# Nanobody mutations against a RelE/ParE family toxin

The target was a bacterial RelE/ParE family toxin from a type II toxin-antitoxin system.

Target sequence: MTEYSITFARSARKELEALDAKIVNKIFPKIESLSGNSRPHNCIKLQDSRNLWRMRVGNYRVIYTINDSTRLIDIIAVRHRRDAYK

Starting nanobody, numbered sequentially along the chain: QVQLVESGGGLVQPGGSLRLSCAASGFSRVEFLIYYLGWFRQAPGQGLEAVAAISPGGGSTYYADSVKGRFTISRDNSKNTLYLQMNSLRAEDTAVYYCAAARTDRALLSGNADYWGQGTLVTVSS

Structure prediction before any mutation:
């Protein structure tokens, strides 16, 4: 089993559906790597009180939550940097 | 509706090879991609055993100790298909093989998958 389980919220699934398959294939390995390193060098914690994290993948941003007690990462959004302000 | 359909089972001699396929339908393009996928088997009179599993991107795999080095799991996300290459088959590999899909590796490996196939019989006998 991996260190953290990864789930995808409905919003993230919809956003991935809208992306080109080549882009999704570049993003998924980085999402998957979160299971072994939930806070990689290319992420920041967002200061909006919802315990959200943002990871950069090229021109895209992956928004996710981390629950260390249950070892669960929930992917909330996958957005182009133009659409992912703040 | 989501369906998983296995194929490629049959009768094979010890030392032989088979390739199982699991075709998924009813998933959206992305929905198949985000699922953890796996193969399970059940021999007559035995419980269900997790054989192999693969992550959404294909970067992580799991194999039961009994099949390591002989079986290879793979997925083709462009065809919504999961595969199991089975080499150096033994009599103890005889079982009904099922494919399964779950949202997490934890759910999959504990046998708590969202979707299951109907199964394909593999018989290894001289």
């Amino acid at each position: 089993m991996t260190e953290y389980s990864i789930t995808f919220a409905r919003s993230a699934r919809k956003e991935l559906e809208a992306l080109d398959a080549k882009i999704v294939n570049k993003i998924f390995p980085k999402i998957e790597s979160l299971s072994g390193n939930s806070r990689p060098h290319n992420c920041i914690k967002l200061q909006d009180s919802r315990n959200l994290w943002r990871m950069r993948v090229g021109n895209y941003r992956v928004i996710y939550t981390i629950n260390d007690s249950t070892r669960l990462i929930d992917i909330i959004a996958v957005r182009h940097r133009r659409d992912a302000y703040k | 509706q989501v369906q998983l359909v296995e194929s490629g089972g049959g009768l094979v001699q010890p030392g032989g090879s088979l390739r199982l396929s699991c075709a998924a339908s009813g998933f959206s393009r992305v929905e198949f991609l985000i699922y953890y996928l796996g193969w399970f088997r059940q021999a007559p009179g035995q419980g269900l055993e997790a054989v192999a599993a693969i992550s959404p991107g294909g970067g992580s795999t799991y194999y039961a100790d009994s099949v390591k080095g002989r079986f290879t799991i793979s997925r083709d996300n462009s065809k919504n298909t999961l595969y199991l290459q089975m080499n150096s088959l033994r009599a103890e590999d005889t079982a009904v093989y099922y494919c399964a899909a779950a949202r997490t590796d934890r759910a999959l490996l504990s046998g708590n998958a969202d979707y299951w196939g109907q199964g394909t019989l593999v018989t290894v006998s001289s």

All structures and binding outcomes described here were predicted by computation, and none was measured.

## CDR1 and CDR3 along the target's first strand and helix

Round 1 tried E31P in CDR1, where the glutamate only grazed target R13. Predicted affinity decreased, and the starting design remained the parent sequence, the best so far on which each round was built. The variant could not be placed reliably on the target, though proline may have distorted the loop.

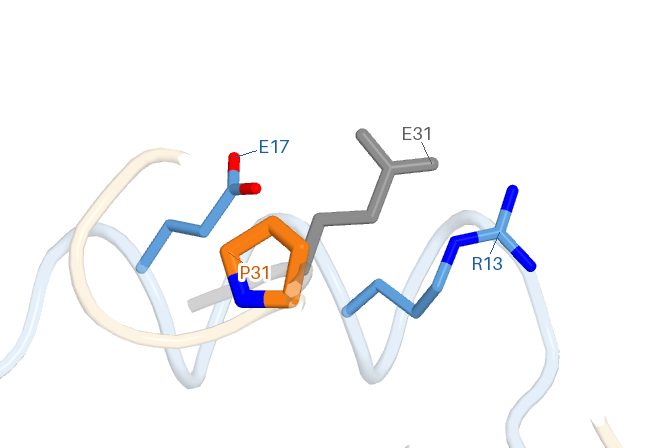
E31P near target R13 and E17, with the old side chain in gray, the new one in orange and target residues in blue. Each close-up shows one of several predicted models, with close polar atoms joined by dashes; the text goes by what most predictions agree on, which may be fewer bonds.

Round 2 made D105L in CDR3, replacing an aspartate that hydrogen-bonded to S5 on a target strand. The result was a predicted loss, and the mutation was dropped. No trustworthy pose emerged, but a leucine side chain cannot form that hydrogen bond, which is a plausible cost.

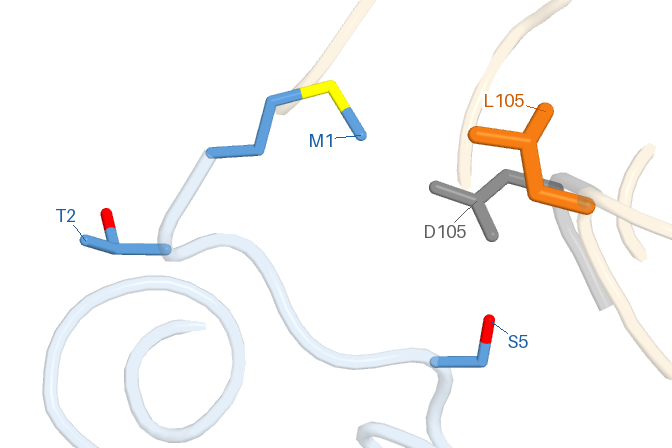
D105L with target M1, T2 and S5.

In round 3, T104D changed the neighboring threonine, which had marginal contact with target T7. Predicted affinity was essentially unchanged, so the parent sequence stayed. D104 found no steady partner. Binder G57 gained a hydrogen bond from its backbone to target E32, and binder R106 gained one to the backbone of target R71, without evident benefit.

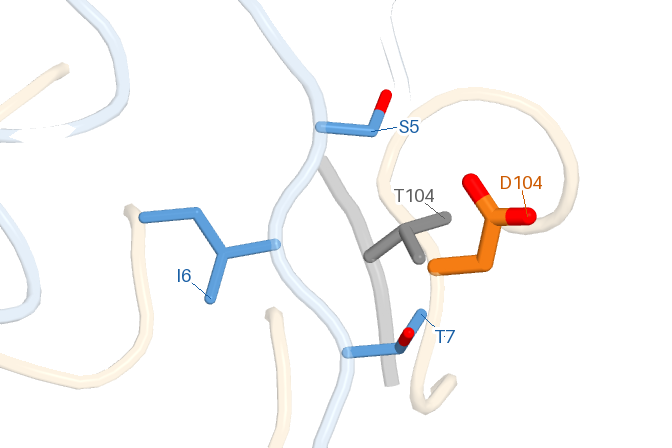
T104D beside target S5, I6 and T7.

Round 4 combined I34V in CDR1 with R103L in CDR3. The isoleucine had rested against target F8, R13 and F28, while the arginine sat near the like charge of target R13. This variant was expected to be a weaker binder and was set aside. Its pose was uncertain. Shrinking a well-packed side chain may have outweighed any relief of charge repulsion, but the two effects could not be separated.

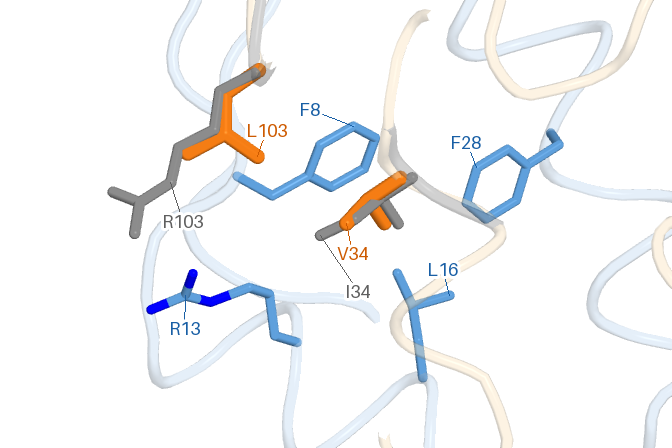
I34V and R103L laid onto the parent sequence's pose, with target F8, R13, L16 and F28.

Round 5 returned to the aspartate bonded to target S5, this time with D105N. Predicted affinity held about level, and D105 was retained. Asparagine preserves the size and polarity that leucine did not, which might explain the tolerance, although there was no dependable pose to confirm this.

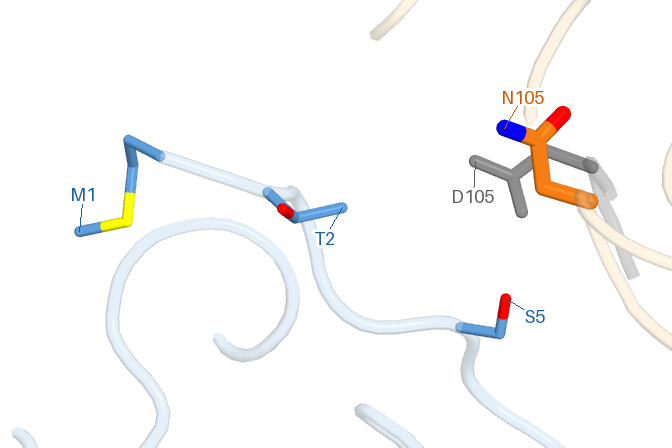
D105N with target M1, T2 and S5.

## CDR2 and the helix carrying target F28 and E32

Round 6 introduced G57F and S60R in CDR2. The glycine had only brushed target F28 and E32, and the serine's backbone had hydrogen-bonded to target E32. Predicted affinity increased, and both mutations entered the parent sequence.

F57 lay against target F28 and P29 and bonded to target E32 through its backbone. R60 packed against target E3 and formed a salt bridge with it, while binder P56 lost its packing on target F28. Covering a hydrophobic patch and pairing opposite charges could both have helped, so neither mutation could claim the gain alone.

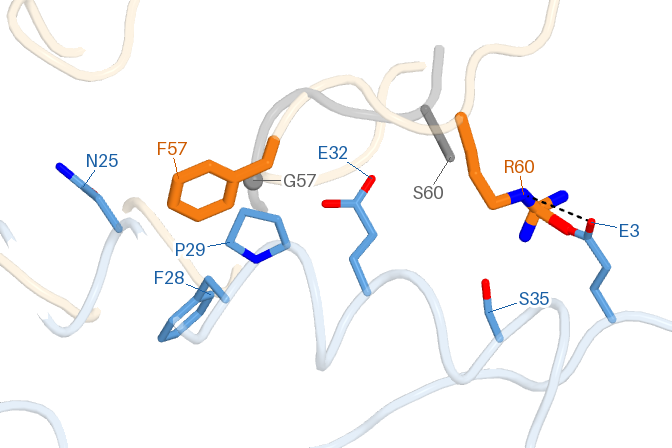
G57F and S60R with target E3, N25, F28, P29, E32 and S35.

Round 7 tested P56Q, at a proline that now made only light contact with target E32. The variant was expected to be a stronger binder and became the parent sequence. Q56 hydrogen-bonded to the backbone of target I6, packed against target F28 and used its own backbone to bond to target E32. Binder Y36 also reached the backbone of target I6, while binder S55 lost packing against target E32. Proline lacks a backbone NH, so restoring that donor near a carboxylate probably contributed.

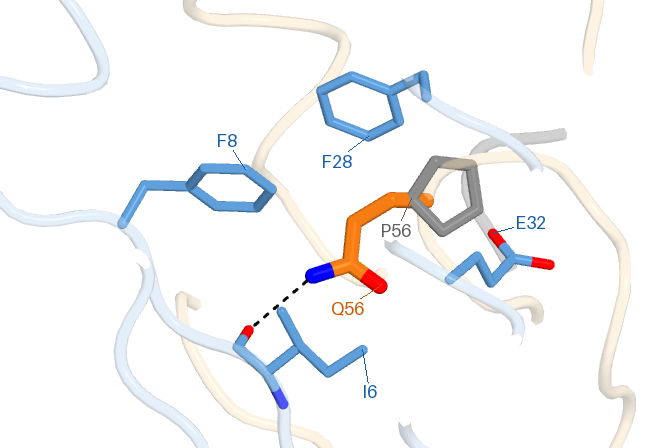
P56Q among target I6, F8, F28 and E32.

## The target's aromatic patch and neighboring strands

Round 8 paired I34M with R106W. In the parent sequence, I34 contacted target F8 and R13, and R106 in CDR3 bonded to the backbone of target T70. The pair brought a predicted loss and was discarded.

M34 kept the same partners, W106 lay against target S5 and L72, and binder E31 gained a salt bridge to target R13. However, the arginine's bond was gone, and binder Q56 lost its contacts with target F28 and E32. The added packing apparently did not make up for what was displaced.

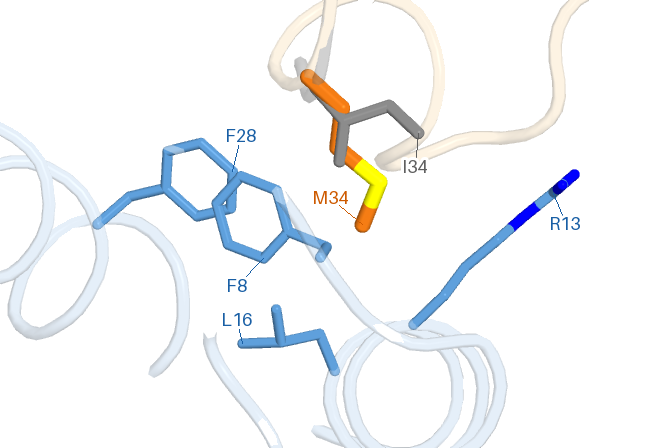
I34M with target F8, R13, L16 and F28.

Round 9 made F57G and R106I. The phenylalanine had covered target F28 and P29, and the arginine had bonded to the backbone of target T70. Predicted affinity fell, leaving the parent sequence in place. G57 kept the backbone bond to target E32 but lost the packing, I106 scarcely reached target S5, and binder Q56 lost its bond to target E32. Either mutation could have been responsible.

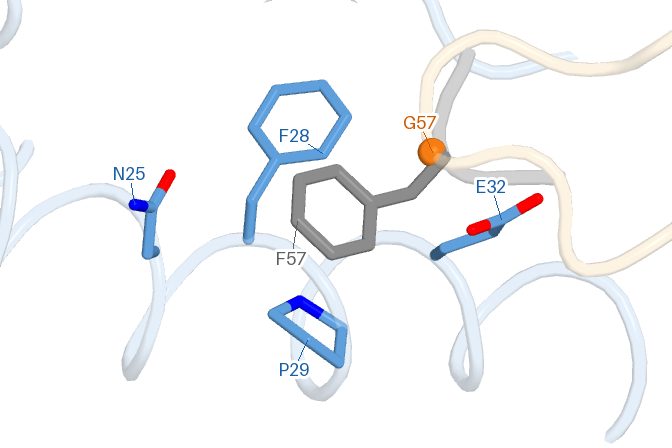
F57G facing target N25, F28, P29 and E32.

In round 10, Q56G replaced the glutamine that contacted target I6, F28 and E32. There was a large predicted gain, and G56 was carried forward.

Glycine kept only the backbone bond to target E32. Binder Y36 lost its bond to target I6, and binder R106 picked up packing against target S5. These contacts do not explain so large a change. One inference that fits proline, glutamine and glycine alike is that increasing backbone freedom let CDR2 settle more comfortably against the helix.

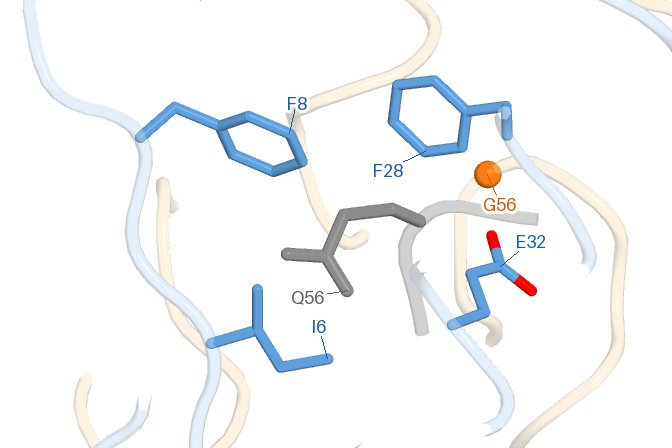
Q56G with target I6, F8, F28 and E32.

## CDR2 and CDR3 across helix and strand

Round 11 combined F57G with D105N. By now F57 packed against target N25, F28 and P29, while D105 still bonded to target S5. The variant was expected to be a weaker binder and was not kept.

G57 retained only its backbone bond to target E32, and N105 just skimmed target E3 and S5. Binder G59 lost its bond to target E32, packing on target S5 passed from binder R106 to T104, and binder R29 traded packing on target A21 for a bond to the backbone of target E17. Because D105N had been neutral earlier, losing the ring seemed the likelier cause, though that comparison involved a different parent sequence and an uncertain pose.

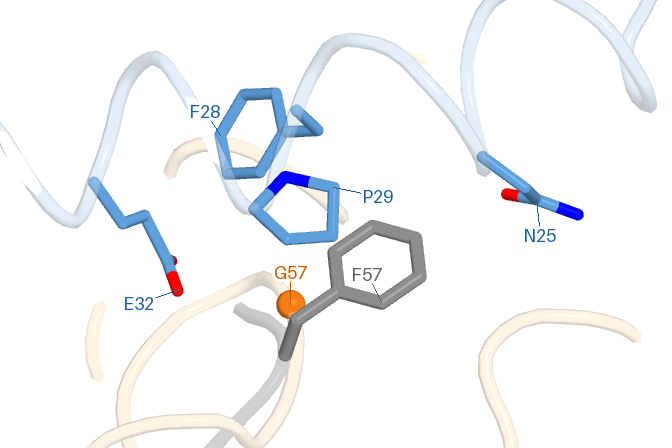
F57G beside target N25, F28, P29 and E32.

Round 12 tried L108I at a CDR3 position with no consistent target contact. Predicted affinity hardly moved, and L108 stayed. Isoleucine found no partner either, as might be expected for a conservative swap away from the interface.

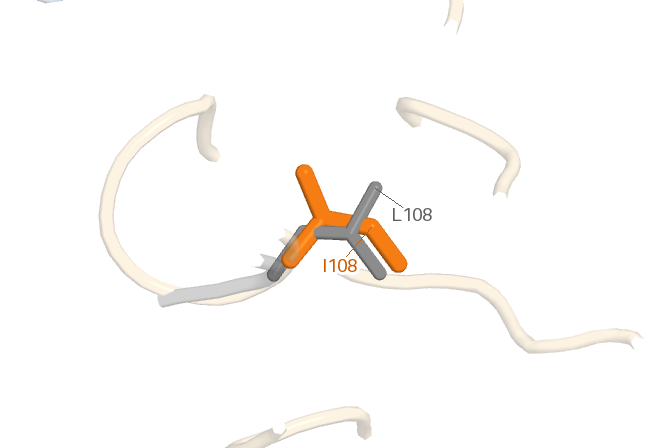
L108I, with no target residue close enough to draw.

Round 13 made F57Y and R106Y. F57 had covered target N25, F28 and P29, while R106 had packed against and bonded to target S5 and also bonded to the backbones of target T70 and R71. Predicted affinity decreased sharply, and both were rejected. Y57 preserved the phenylalanine's contacts and added a hydrogen bond to target N25, whereas Y106 made no lasting contact. That pointed toward the loss of arginine, whose long side chain can donate several hydrogen bonds, although neither mutation was tested alone.

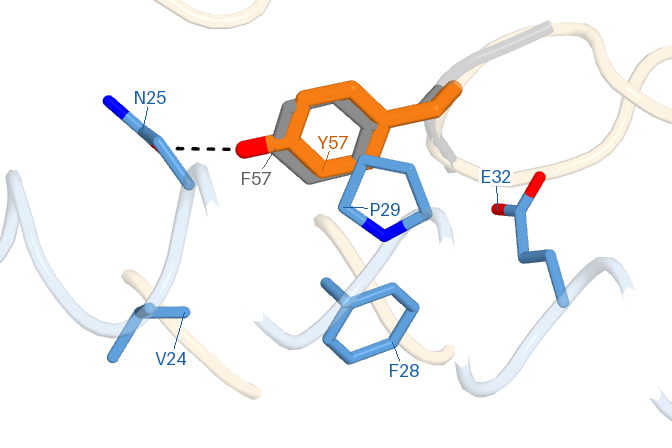
F57Y with target V24, N25, F28, P29 and E32.

Round 14 applied F57G and D105L to the ring on the target helix and the aspartate bonded to target S5. A large predicted loss followed, so the parent sequence stood. G57 again kept only its backbone bond, and L105 made glancing contact with target E3 and S5. Binder G59 lost its bond to target E32, and binder R106 lost both its bond and its packing at target S5, where binder T104 now packed. The steeper drop than in round 11 suggested that position 105 suited a polar residue better than a hydrophobic one.

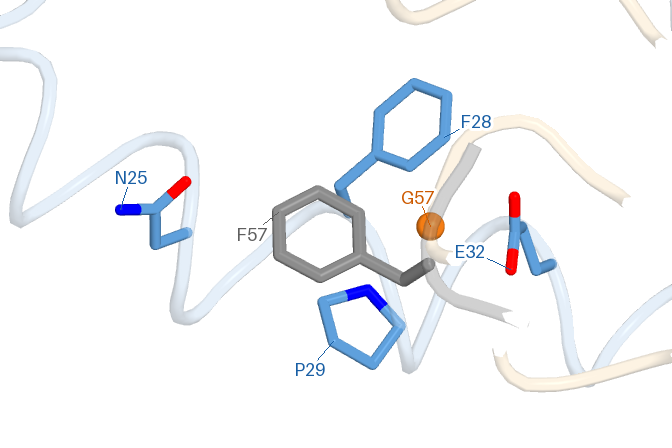
F57G opposite target N25, F28, P29 and E32.

## CDR1 and CDR2 on the target's helices

Round 15 paired Y36L, at a CDR1 residue without steady target contact, with F57L, at the ring covering target N25, F28 and P29. Predicted affinity decreased, and neither was adopted. L36 reached target M1, and L57 packed against target F28, P29 and E32 but not N25. Binder G59 lost its bond to target E32, and binder R106 its packing on target S5. Leucine may have fitted the helix less well than a flat ring, though Y36L could also have contributed.

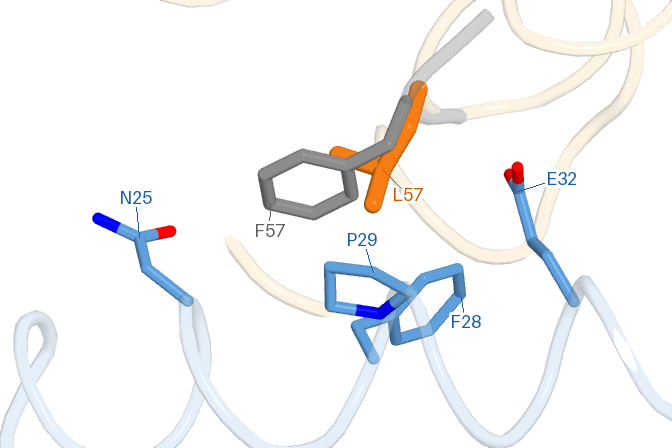
F57L with target N25, F28, P29 and E32.

Round 16 introduced R29W and E31Y in CDR1. The arginine had bonded to the backbone of target L19 and leaned on target A21, while the glutamate lightly touched target E17. The variant was expected to be a much weaker binder and was dropped. W29 packed against target A21 and V24, and Y31 against target R13. Exchanging a backbone hydrogen bond for aromatic bulk may have hurt, but the contacts left the size of the loss unexplained.

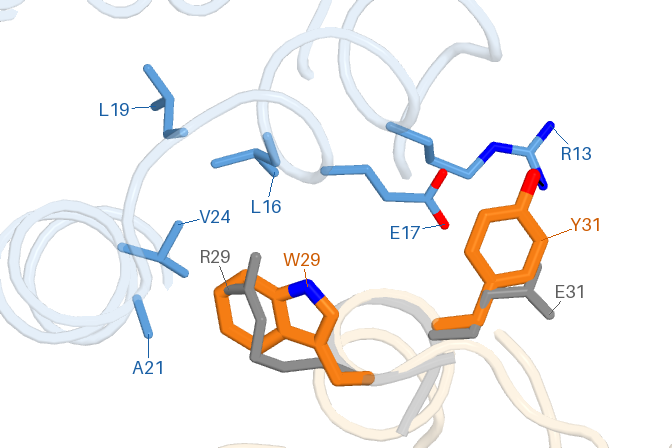
R29W and E31Y with target R13, L16, E17, L19, A21 and V24.

In round 17, G59R changed a CDR2 glycine whose backbone bonded to target E32. Predicted affinity stayed about the same, and the parent sequence kept G59. R59 preserved that bond, packed against target E32 and hydrogen-bonded to target S33. The cost of immobilizing a long, flexible side chain may have offset these additions.

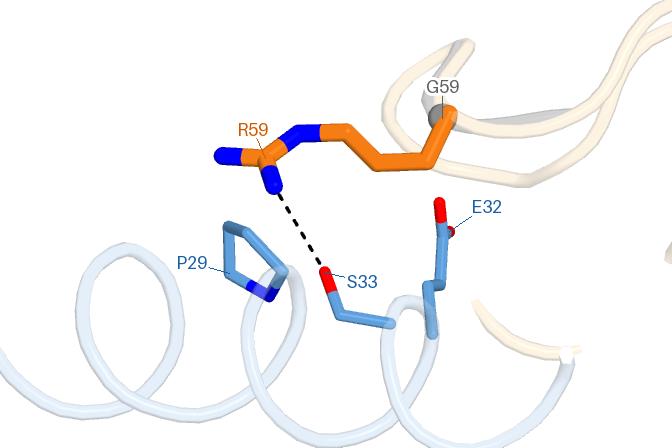
G59R near target P29, E32 and S33.

Round 18 tested I34P, at the CDR1 isoleucine nestled against target F8, R13 and F28. The predicted loss was large, and I34 remained. No reliable pose was obtained, but proline probably both reduced the packing and constrained the loop.

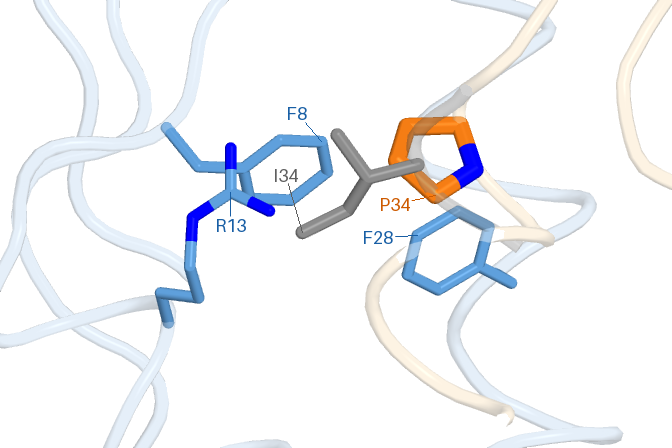
I34P with target F8, R13 and F28.

## The interface as a whole

The best design came from round 10 and carried P56G, G57F and S60R. It was expected to be a much stronger binder than the starting nanobody, and its interface was modelled with confidence.

Final sequence: QVQLVESGGGLVQPGGSLRLSCAASGFSRVEFLIYYLGWFRQAPGQGLEAVAAISGFGGRTYYADSVKGRFTISRDNSKNTLYLQMNSLRAEDTAVYYCAAARTDRALLSGNADYWGQGTLVTVSS

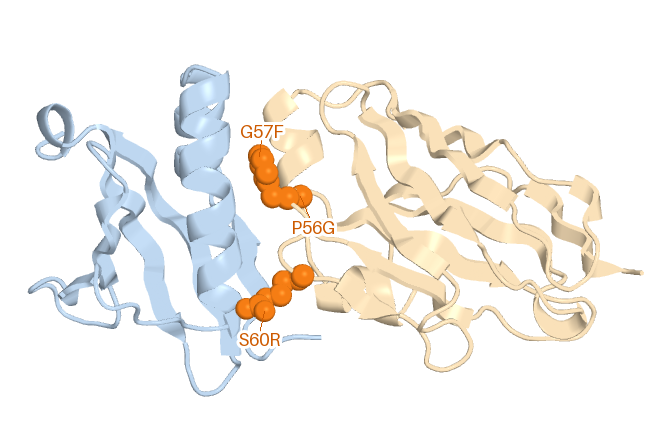
The final complex, with the target in pale blue, the binder in pale orange and side chains that differ from the start as orange spheres.

In CDR2, the predictions favored glycine at 56 and phenylalanine at 57, with the ring covering target N25, F28 and P29. Target E32 collected hydrogen bonds from binder S55 and the backbones of binder G56, F57 and G59. Binder R60 ended up on target S35 rather than E3, and its own contribution was never isolated.

In CDR1, the favored design placed hydrophobic V30 on target L16 and E17, L33 on target F28, and I34 on target F8, R13 and F28. Beside them, binder S28 bonded to target E17 and binder R29 to the backbone of target L19. In CDR3, the predictions favored polar chemistry: a small hydrogen-bonding residue at 105 near target S5, and arginine at 106 reaching target S5, T70 and R71.

The predictions argued against proline at binder positions 31, 34 and 56, and against leucine at 105. They also disfavored variants that replaced binder R29, F57 or R106, though those mutations always came in pairs. Extra contacts alone were a poor guide, since the largest predicted gain came from removing a side chain.